# Substitutions in a nanobody directed at a YCII-related protein

The starting design is a 114-residue nanobody (VHH) modelled against a YCII-related protein from the PX clade.

Target sequence: MSEEKHLYAIHCLDDQSCGKADGEPRGGSAKRMGNYPAHKEYQAATANPEDPRFINKVSAGPLVDEVDDYMIGSFFLVAATREEAQKFVDNDPFKKEGVWSTISLERYVSVVGVKPHSGNL

Starting binder: QVQLVESGGGLVQAEGSLRLSCLVSGDVELILRLGWYRQAPGKQREFVARITSTGRIKYADSVRGRFTISKDNSKKTLYLQMGSLQPEDTAVYYCRLDSFIVYWGQGTQVTVSS

The predicted pose of the binder on its target:
């Protein structure tokens, strides 16, 4: 079971007790903003197939609120063993530094695909 | 590397109009919001207008009805159409892009003479 590769949905919600970075929502709480450089480096490393921490991220991105697209969490869909998925989320600076207060990891079975949101100019 | 470059500022008489542009260059991983802020001499930077990735628009009360924000995705450009300009609108206007972090342009000066 632990060596079988499946899709895992990783749903992370930010600690709601953190203040916003400024008066306009832009990128999440002050804690998320302060830890983002480390998180970005970790996400780049785990996306690199040559890195020993590599994990196949089928989809990933922030969760946002319904009003101003204020970041309230993170979501990852990974193709991995359960242990690989757990290690991936446990080693993220956002978990280590308490940016995320709620994390769930569940096996996911895809029935219909979704298109990514980009907002590209 | 992401860069924001504003243009279109200048000197204009009261009741005049200007159109500001902000060119977004580089590979941006995520765009949540694009916006305009301004800073008058001796004052704090203040919100003017923003448009979200889904097209929702918000204006500061002081500019609502006079300014129009828009974007052209094919040209990677954010616009601010400013009408009925008053001396109080005199400021440096900054483009802002909200991604995982916030990016700012260097600003363009708008001066409204009475």
């Amino acid at each position: 079971m632990s060596e079988e590769k499946h899709l895992y949905a990783i749903h992370c919600l930010d600690d709601q007790s953190c203040g916003k970075a400024d008066g306009e929502p832009r990128g999440g709480s002050a804690k998320r903003m302060g830890n983002y450089p480390a998180h970005k480096e970790y996400q780049a490393a785990t996306a690199n197939p040559e890195d020993p921490r590599f994990i196949n991220k089928v989809s990933a991105g922030p969760l946002v609120d319904e009003v101003d697209d204020y970041m309230i969490g993170s979501f990852f869909l990974v193709a991995a063993t359960r242990e690989e998925a757990q290690k991936f989320v446990d080693n993220d600076p956002f978990k280590k530094e308490g940016v995320w207060s709620t994390i769930s990891l569940e096996r996911y079975v895809s029935v219909v695909g979704v298109k990514p949101h980009s907002g590209n100019l | 590397q992401v860069q924001l470059v504003e243009s279109g500022g200048g000197l204009v008489q009261a009741e005049g109009s200007l159109r500001l542009s902000c060119l977004v260059s580089g590979d941006v991983e995520l765009i949540l919001r694009l916006g305009w802020y301004r800073q008058a001499p001796g004052k704090q930077r203040e919100f003017v207008a923003r448009i979200t990735s889904t097209g929702r628009i918000k204006y500061a009360d002081s500019v609502r009805g006079r300014f129009t924000i828009s974007k052209d995705n094919s040209k990677k450009t954010l616009y601010l159409q400013m009408g009925s300009l008053q001396p109080e609108d005199t400021a440096v206007y900054y483009c802002r892009l909200d991604s995982f972090i916030v990016y700012w342009g260097q600003g363009t000066q708008v001066t409204v003479s009475s």

Numbering is sequential along each chain and follows no antibody scheme. Binder Leu30 and Leu32 in CDR1, with Phe100 and Ile101 in CDR3, cover a hydrophobic patch formed by target Tyr36, Pro62 and Met71. Binder Arg33, Arg50, Ser53 and Arg56 engage the acidic target loop around Asp68 and Asp69, while binder Arg96 pairs with target Asp22. CDR1 and the framework also touch target Leu121. All structures and binding effects described here are computed predictions, not experimental findings.

## 1. Glu29→Trp/Phe100→Lys

Following Glu29→Trp/Phe100→Lys, predicted binding is greatly reduced. Binder Glu29 only grazes target Tyr36, whereas Phe100 rests against the hydrophobic patch. The candidate cannot be placed reliably on the target. A charged lysine plausibly suits that patch poorly, although the tryptophan may also contribute.

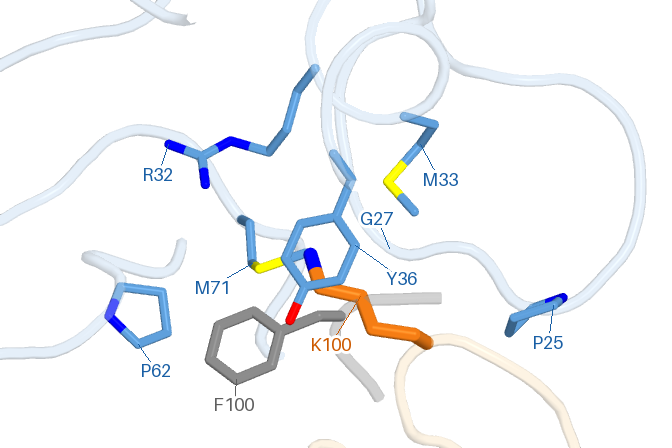
Phe100→Lys, with the old side chain gray, the new one orange and target residues, including Tyr36, Pro62 and Met71, blue. These views use one predicted model apiece and draw its polar contacts as dashes; the text follows the consensus of the predictions, so the two can differ.

## 2. Leu34→Ile/Phe100→Val

In the model, Leu34→Ile/Phe100→Val renders the binder less sticky toward the target. Leu34 in CDR1 originally touches target Leu121, but the new contacts are uncertain. Valine is hydrophobic yet may be too short to replace the phenyl ring; neither substitution is isolated here.

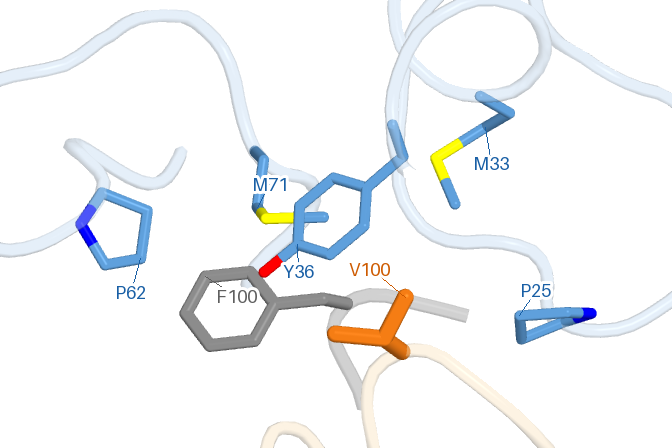
Phe100→Val near target Tyr36, Pro62 and Met71.

## 3. Ser99→Thr/Phe100→Ile

With Ser99→Thr/Phe100→Ile, the predicted association seems to deteriorate sharply. Ser99 in CDR3 only brushes target Met71, and the candidate has no dependable binding geometry. Adjacent β-branched residues might distort the loop, and isoleucine lacks phenylalanine's flat packing face.

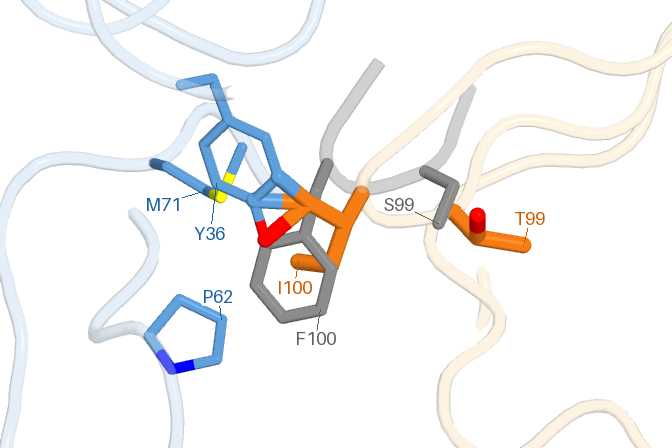
Ser99→Thr/Phe100→Ile with target Tyr36, Pro62 and Met71.

## 4. Phe100→Asn

According to the prediction, Phe100→Asn makes the binder far worse at holding the target. No credible placement emerges, and this time position 100 alone is responsible. A small polar amide probably cannot replace the ring's packing against target Tyr36, Pro62 and Met71.

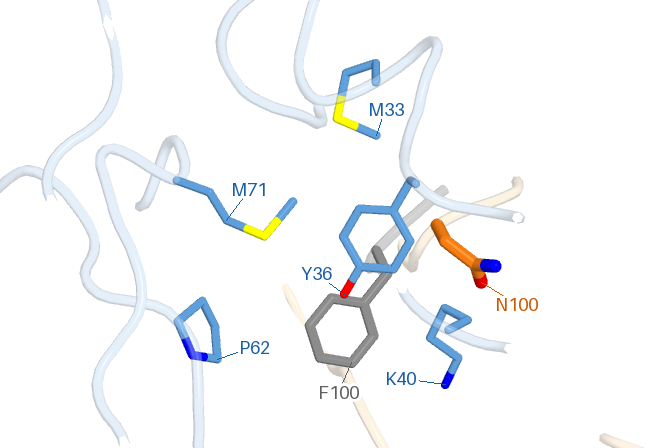
Phe100→Asn among target Met33, Tyr36, Lys40, Pro62 and Met71.

## 5. Glu29→Leu

For the Glu29→Leu variant, the computed affinity declines. The binder's placement becomes uncertain, although the original CDR1 glutamate scarcely reaches target Tyr36. The contacts do not explain this loss.

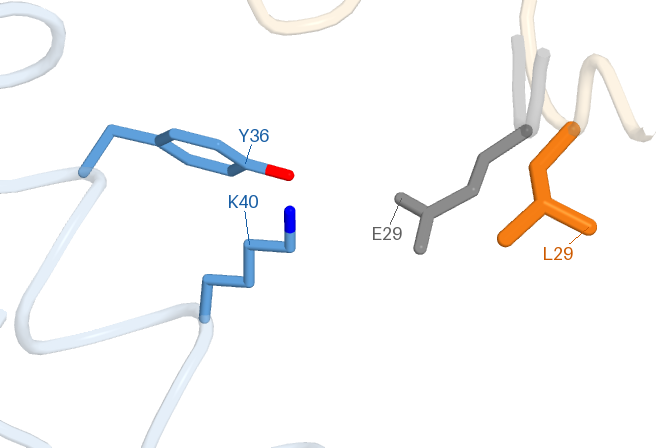
Glu29→Leu near target Tyr36 and Lys40.

## 6. Glu29→Arg/Phe100→Tyr

Following Glu29→Arg/Phe100→Tyr, modelled binding is much reduced, and the new contacts cannot be assigned. Tyrosine keeps the aromatic ring but adds a hydroxyl that may be costly to bury in the hydrophobic patch. The charge reversal at binder position 29 could equally be responsible.

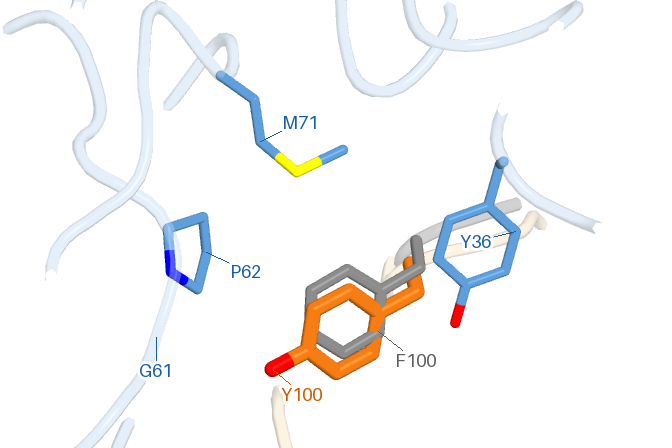
Phe100→Tyr with target Tyr36, Gly61, Pro62 and Met71.

## 7. Phe100→His

In the model, Phe100→His leaves the binder less sticky toward the target, with no well-defined arrangement. The loss is milder than with asparagine, suggesting that histidine's flat ring partly imitates phenylalanine while being too small or polar for the patch.

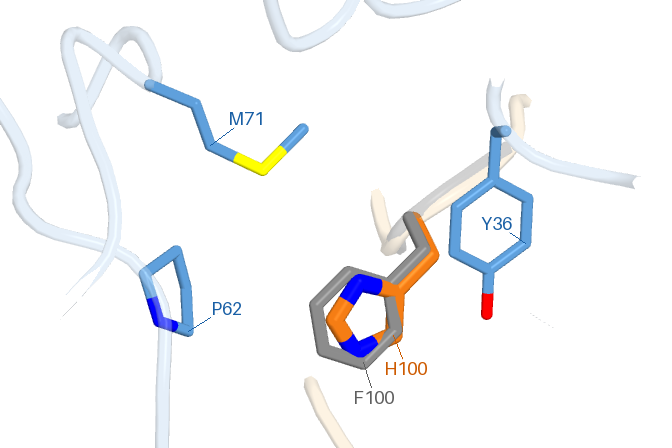
Phe100→His beside target Tyr36, Pro62 and Met71.

## 8. Glu29→Leu/Arg33→Leu

With Glu29→Leu/Arg33→Leu, the computed association seems to deteriorate severely, and no reliable complex results. Arg33 in CDR1 hydrogen-bonds to the backbone of target Arg26, Asp68 and Asp69, which a leucine side chain cannot do. Since Glu29→Leu alone costs less, losing these bonds probably adds to the damage. The starting design remains the running best.

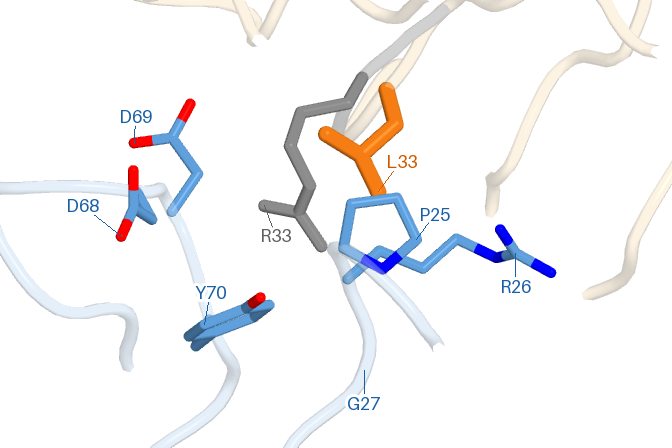
Arg33→Leu near target Arg26, Asp68, Asp69 and Tyr70.

## 9. Thr52→Val/Ile101→Met

According to the prediction, Thr52→Val/Ile101→Met makes the binder better at holding the target, and the candidate becomes the running best. In CDR2, Thr52 only skims target Asp69, whereas the similarly sized but nonpolar valine packs against Asp68. In CDR3, the flexible methionine keeps isoleucine's contact with target Tyr36. Framework Val24 loses its contact with target Leu121. Closer packing may explain the gain, but neither substitution can be credited alone.

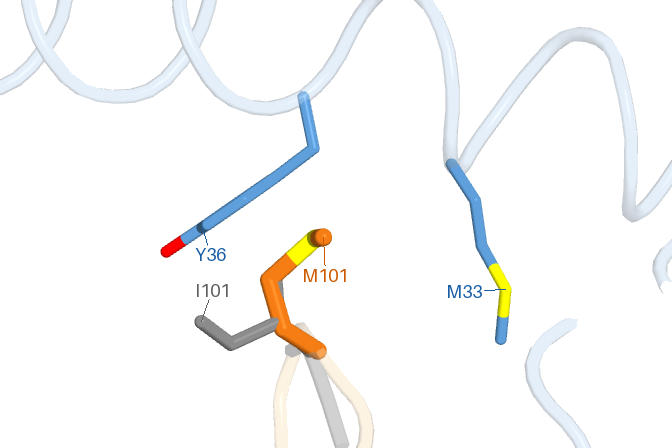
Ile101→Met with target Met33 and Tyr36.

## 10. Leu30→Asn/Leu32→Lys

For the Leu30→Asn/Leu32→Lys variant, predicted affinity declines steeply. In the running best, binder Leu30 lies against target Pro62, and Leu32 against target Val64 and Met71. The candidate finds no convincing position, consistent with polar and charged groups being unsuited to this nonpolar surface.

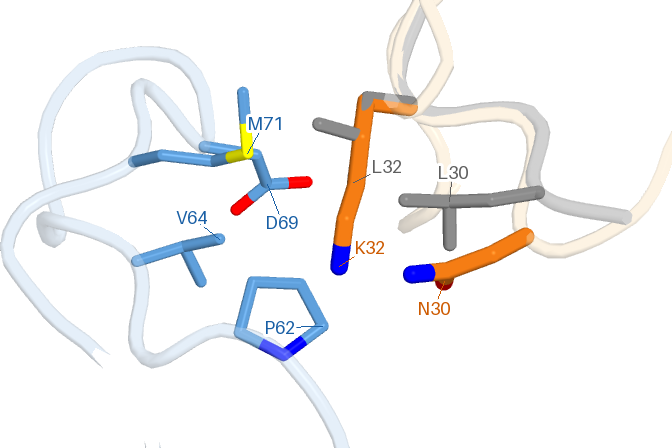
Leu30→Asn/Leu32→Lys laid onto the earlier design's pose, with target Pro62, Val64, Asp69 and Met71.

## 11. Arg33→His/Arg56→Tyr

Following Arg33→His/Arg56→Tyr, expected binding is greatly reduced. Binder Arg33 bonds to the backbone of target Asp68 and Asp69 and leans on Tyr70. Arg56 in CDR2 bonds to the backbone of target Val67 and forms a salt bridge with Asp68. The candidate's geometry is unresolved, but both replacements lack the reach and firm positive charge that appear to suit this acidic loop.

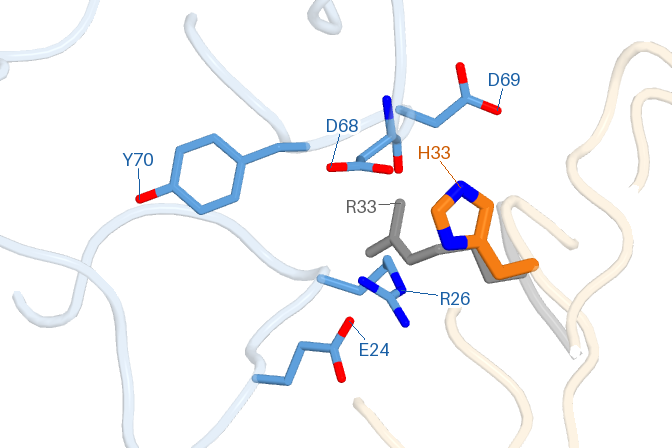
Arg33→His near target Glu24, Arg26, Asp68, Asp69 and Tyr70.

## 12. Leu32→His/Arg96→Lys

In the model, Leu32→His/Arg96→Lys renders the binder far less sticky toward the target. Lys96 in CDR3 preserves the salt bridge that arginine makes with target Glu24 in the running best, but His32 gives up leucine's packing against target Val64 and Met71. The binder shifts, so that Leu30 leaves target Pro62 while Val52 and Thr54 gain contacts with target Asp69. Lost hydrophobic packing is the likelier cause, although the lysine may share the blame.

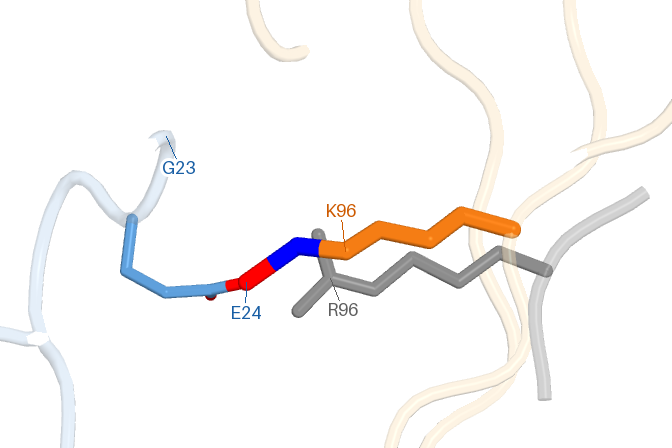
Arg96→Lys beside target Gly23 and Glu24.

## 13. Leu34→Ile/Lys58→Arg

With Leu34→Ile/Lys58→Arg, the predicted association seems to improve, and both substitutions are carried forward. Neither old residue makes a lasting target contact in the preceding running best. Ile34 now touches target Leu121, and Arg58 in CDR2 packs against target Asp68 and forms a salt bridge with it, perhaps through arginine's longer reach. Binder Tyr37 and Arg50 also gain polar contacts with target Glu24, and Val52 meets target Asp69, so the benefit may have several sources.

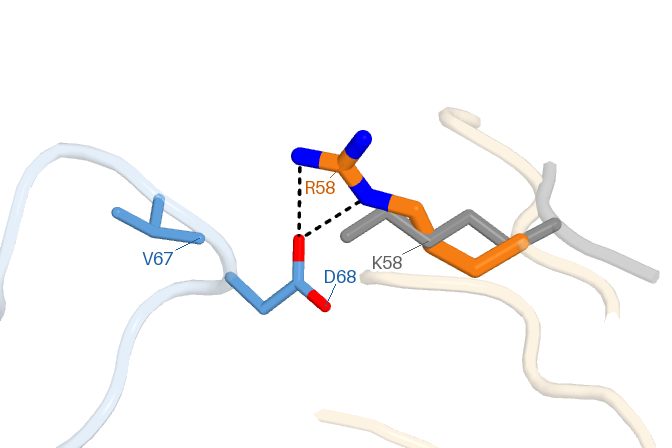
Lys58→Arg with target Val67 and Asp68.

## 14. Val52→Thr/Arg58→Lys

According to the prediction, Val52→Thr/Arg58→Lys makes the binder worse at holding the target. Thr52 merely grazes target Asp68 and Asp69, and Lys58 loses the salt bridge to Asp68. Binder Arg56 switches from Asp68 to Asp69, while Tyr37 and Arg50 lose contacts with target Glu24. Because Ile34 and Met101 remain, this reversal supports the value of the CDR2 pair without separating its members.

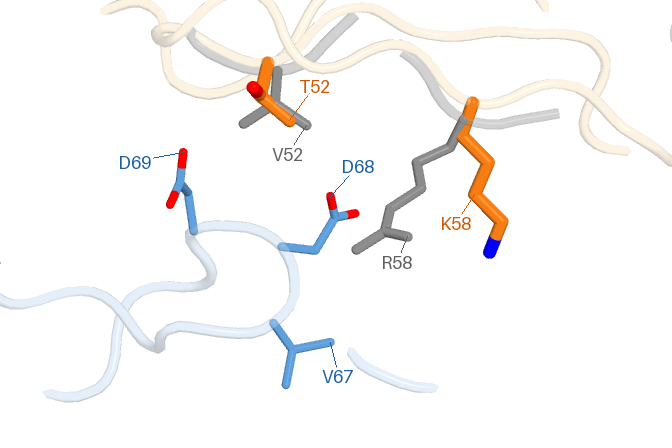
Val52→Thr/Arg58→Lys near target Val67, Asp68 and Asp69.

## 15. Arg33→Leu/Arg96→Lys

For the Arg33→Leu/Arg96→Lys variant, computed affinity declines sharply, and the binding mode is undetermined. Leucine cannot supply Arg33's hydrogen bonds to the backbone of target Asp68 and Asp69. Lysine keeps the charge of binder Arg96 but may not bridge both target Asp22 and Glu24 as the broader guanidinium group does.

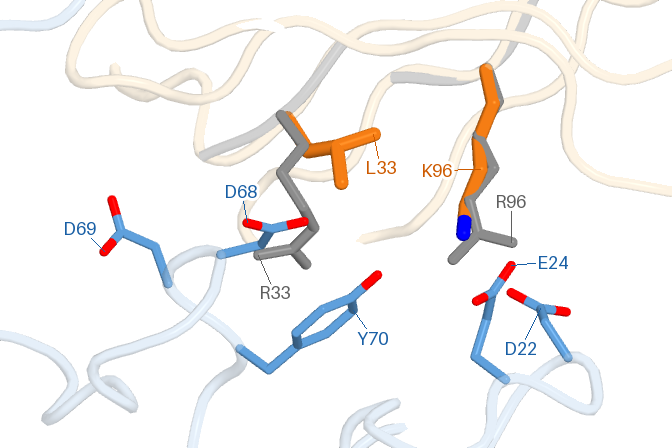
Arg33→Leu/Arg96→Lys laid onto the earlier design's pose, with target Asp22, Glu24, Asp68, Asp69 and Tyr70.

## 16. Thr54→Ser

Following Thr54→Ser, predicted binding is enhanced, and the substitution is kept. It removes a methyl group from CDR2, where either residue only brushes target Asp69. Elsewhere, binder Tyr37 and Arg50 lose contacts with target Glu24, and binder Asp98 comes close to that like charge. These changes look unfavorable and do not explain the gain.

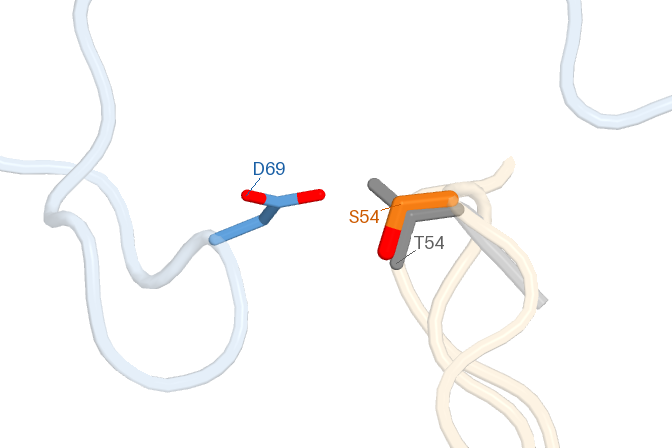
Thr54→Ser beside target Asp69.

## The final design and what the target favors

The best design overall carries Leu34→Ile/Thr52→Val/Thr54→Ser/Lys58→Arg/Ile101→Met. It is predicted to bind far better than the starting design, with moderate confidence in the modelled interface.

Final binder: QVQLVESGGGLVQAEGSLRLSCLVSGDVELILRIGWYRQAPGKQREFVARIVSSGRIRYADSVRGRFTISKDNSKKTLYLQMGSLQPEDTAVYYCRLDSFMVYWGQGTQVTVSS

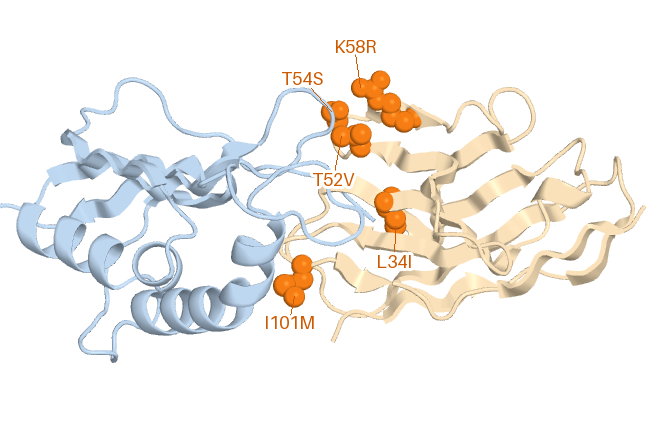
The final complex, with the target pale blue, the binder pale orange and side chains that differ from the start as orange spheres.

The predictions favor nonpolar side chains over the target's hydrophobic patch. Binder Leu30 and Leu32 cover target Pro62 and Met71, while binder Phe100, Met101 and Val102 together cover target Met33, Tyr36 and Pro62. Every candidate that replaces Phe100 fares worse, although only asparagine and histidine are tested alone.

At the target's acidic loops, the predictions favor arginine. Binder Arg33 holds the backbone of target Asp68 and Asp69, Arg50 and Arg58 pair with target Asp68, and Arg96 engages target Gly23 and Glu24. Small CDR2 side chains complete the fit, with Val52 packing against the loop, Ser53 bonding to target Asp69, and serine preferred to threonine at position 54.

The predictions argue against polar or charged residues at binder positions 30, 32 and 100, against removing Arg33, and against restoring Thr52 and Lys58 together. They also favor keeping binder Glu29, which shows that a residue with little direct contact is not necessarily free to change.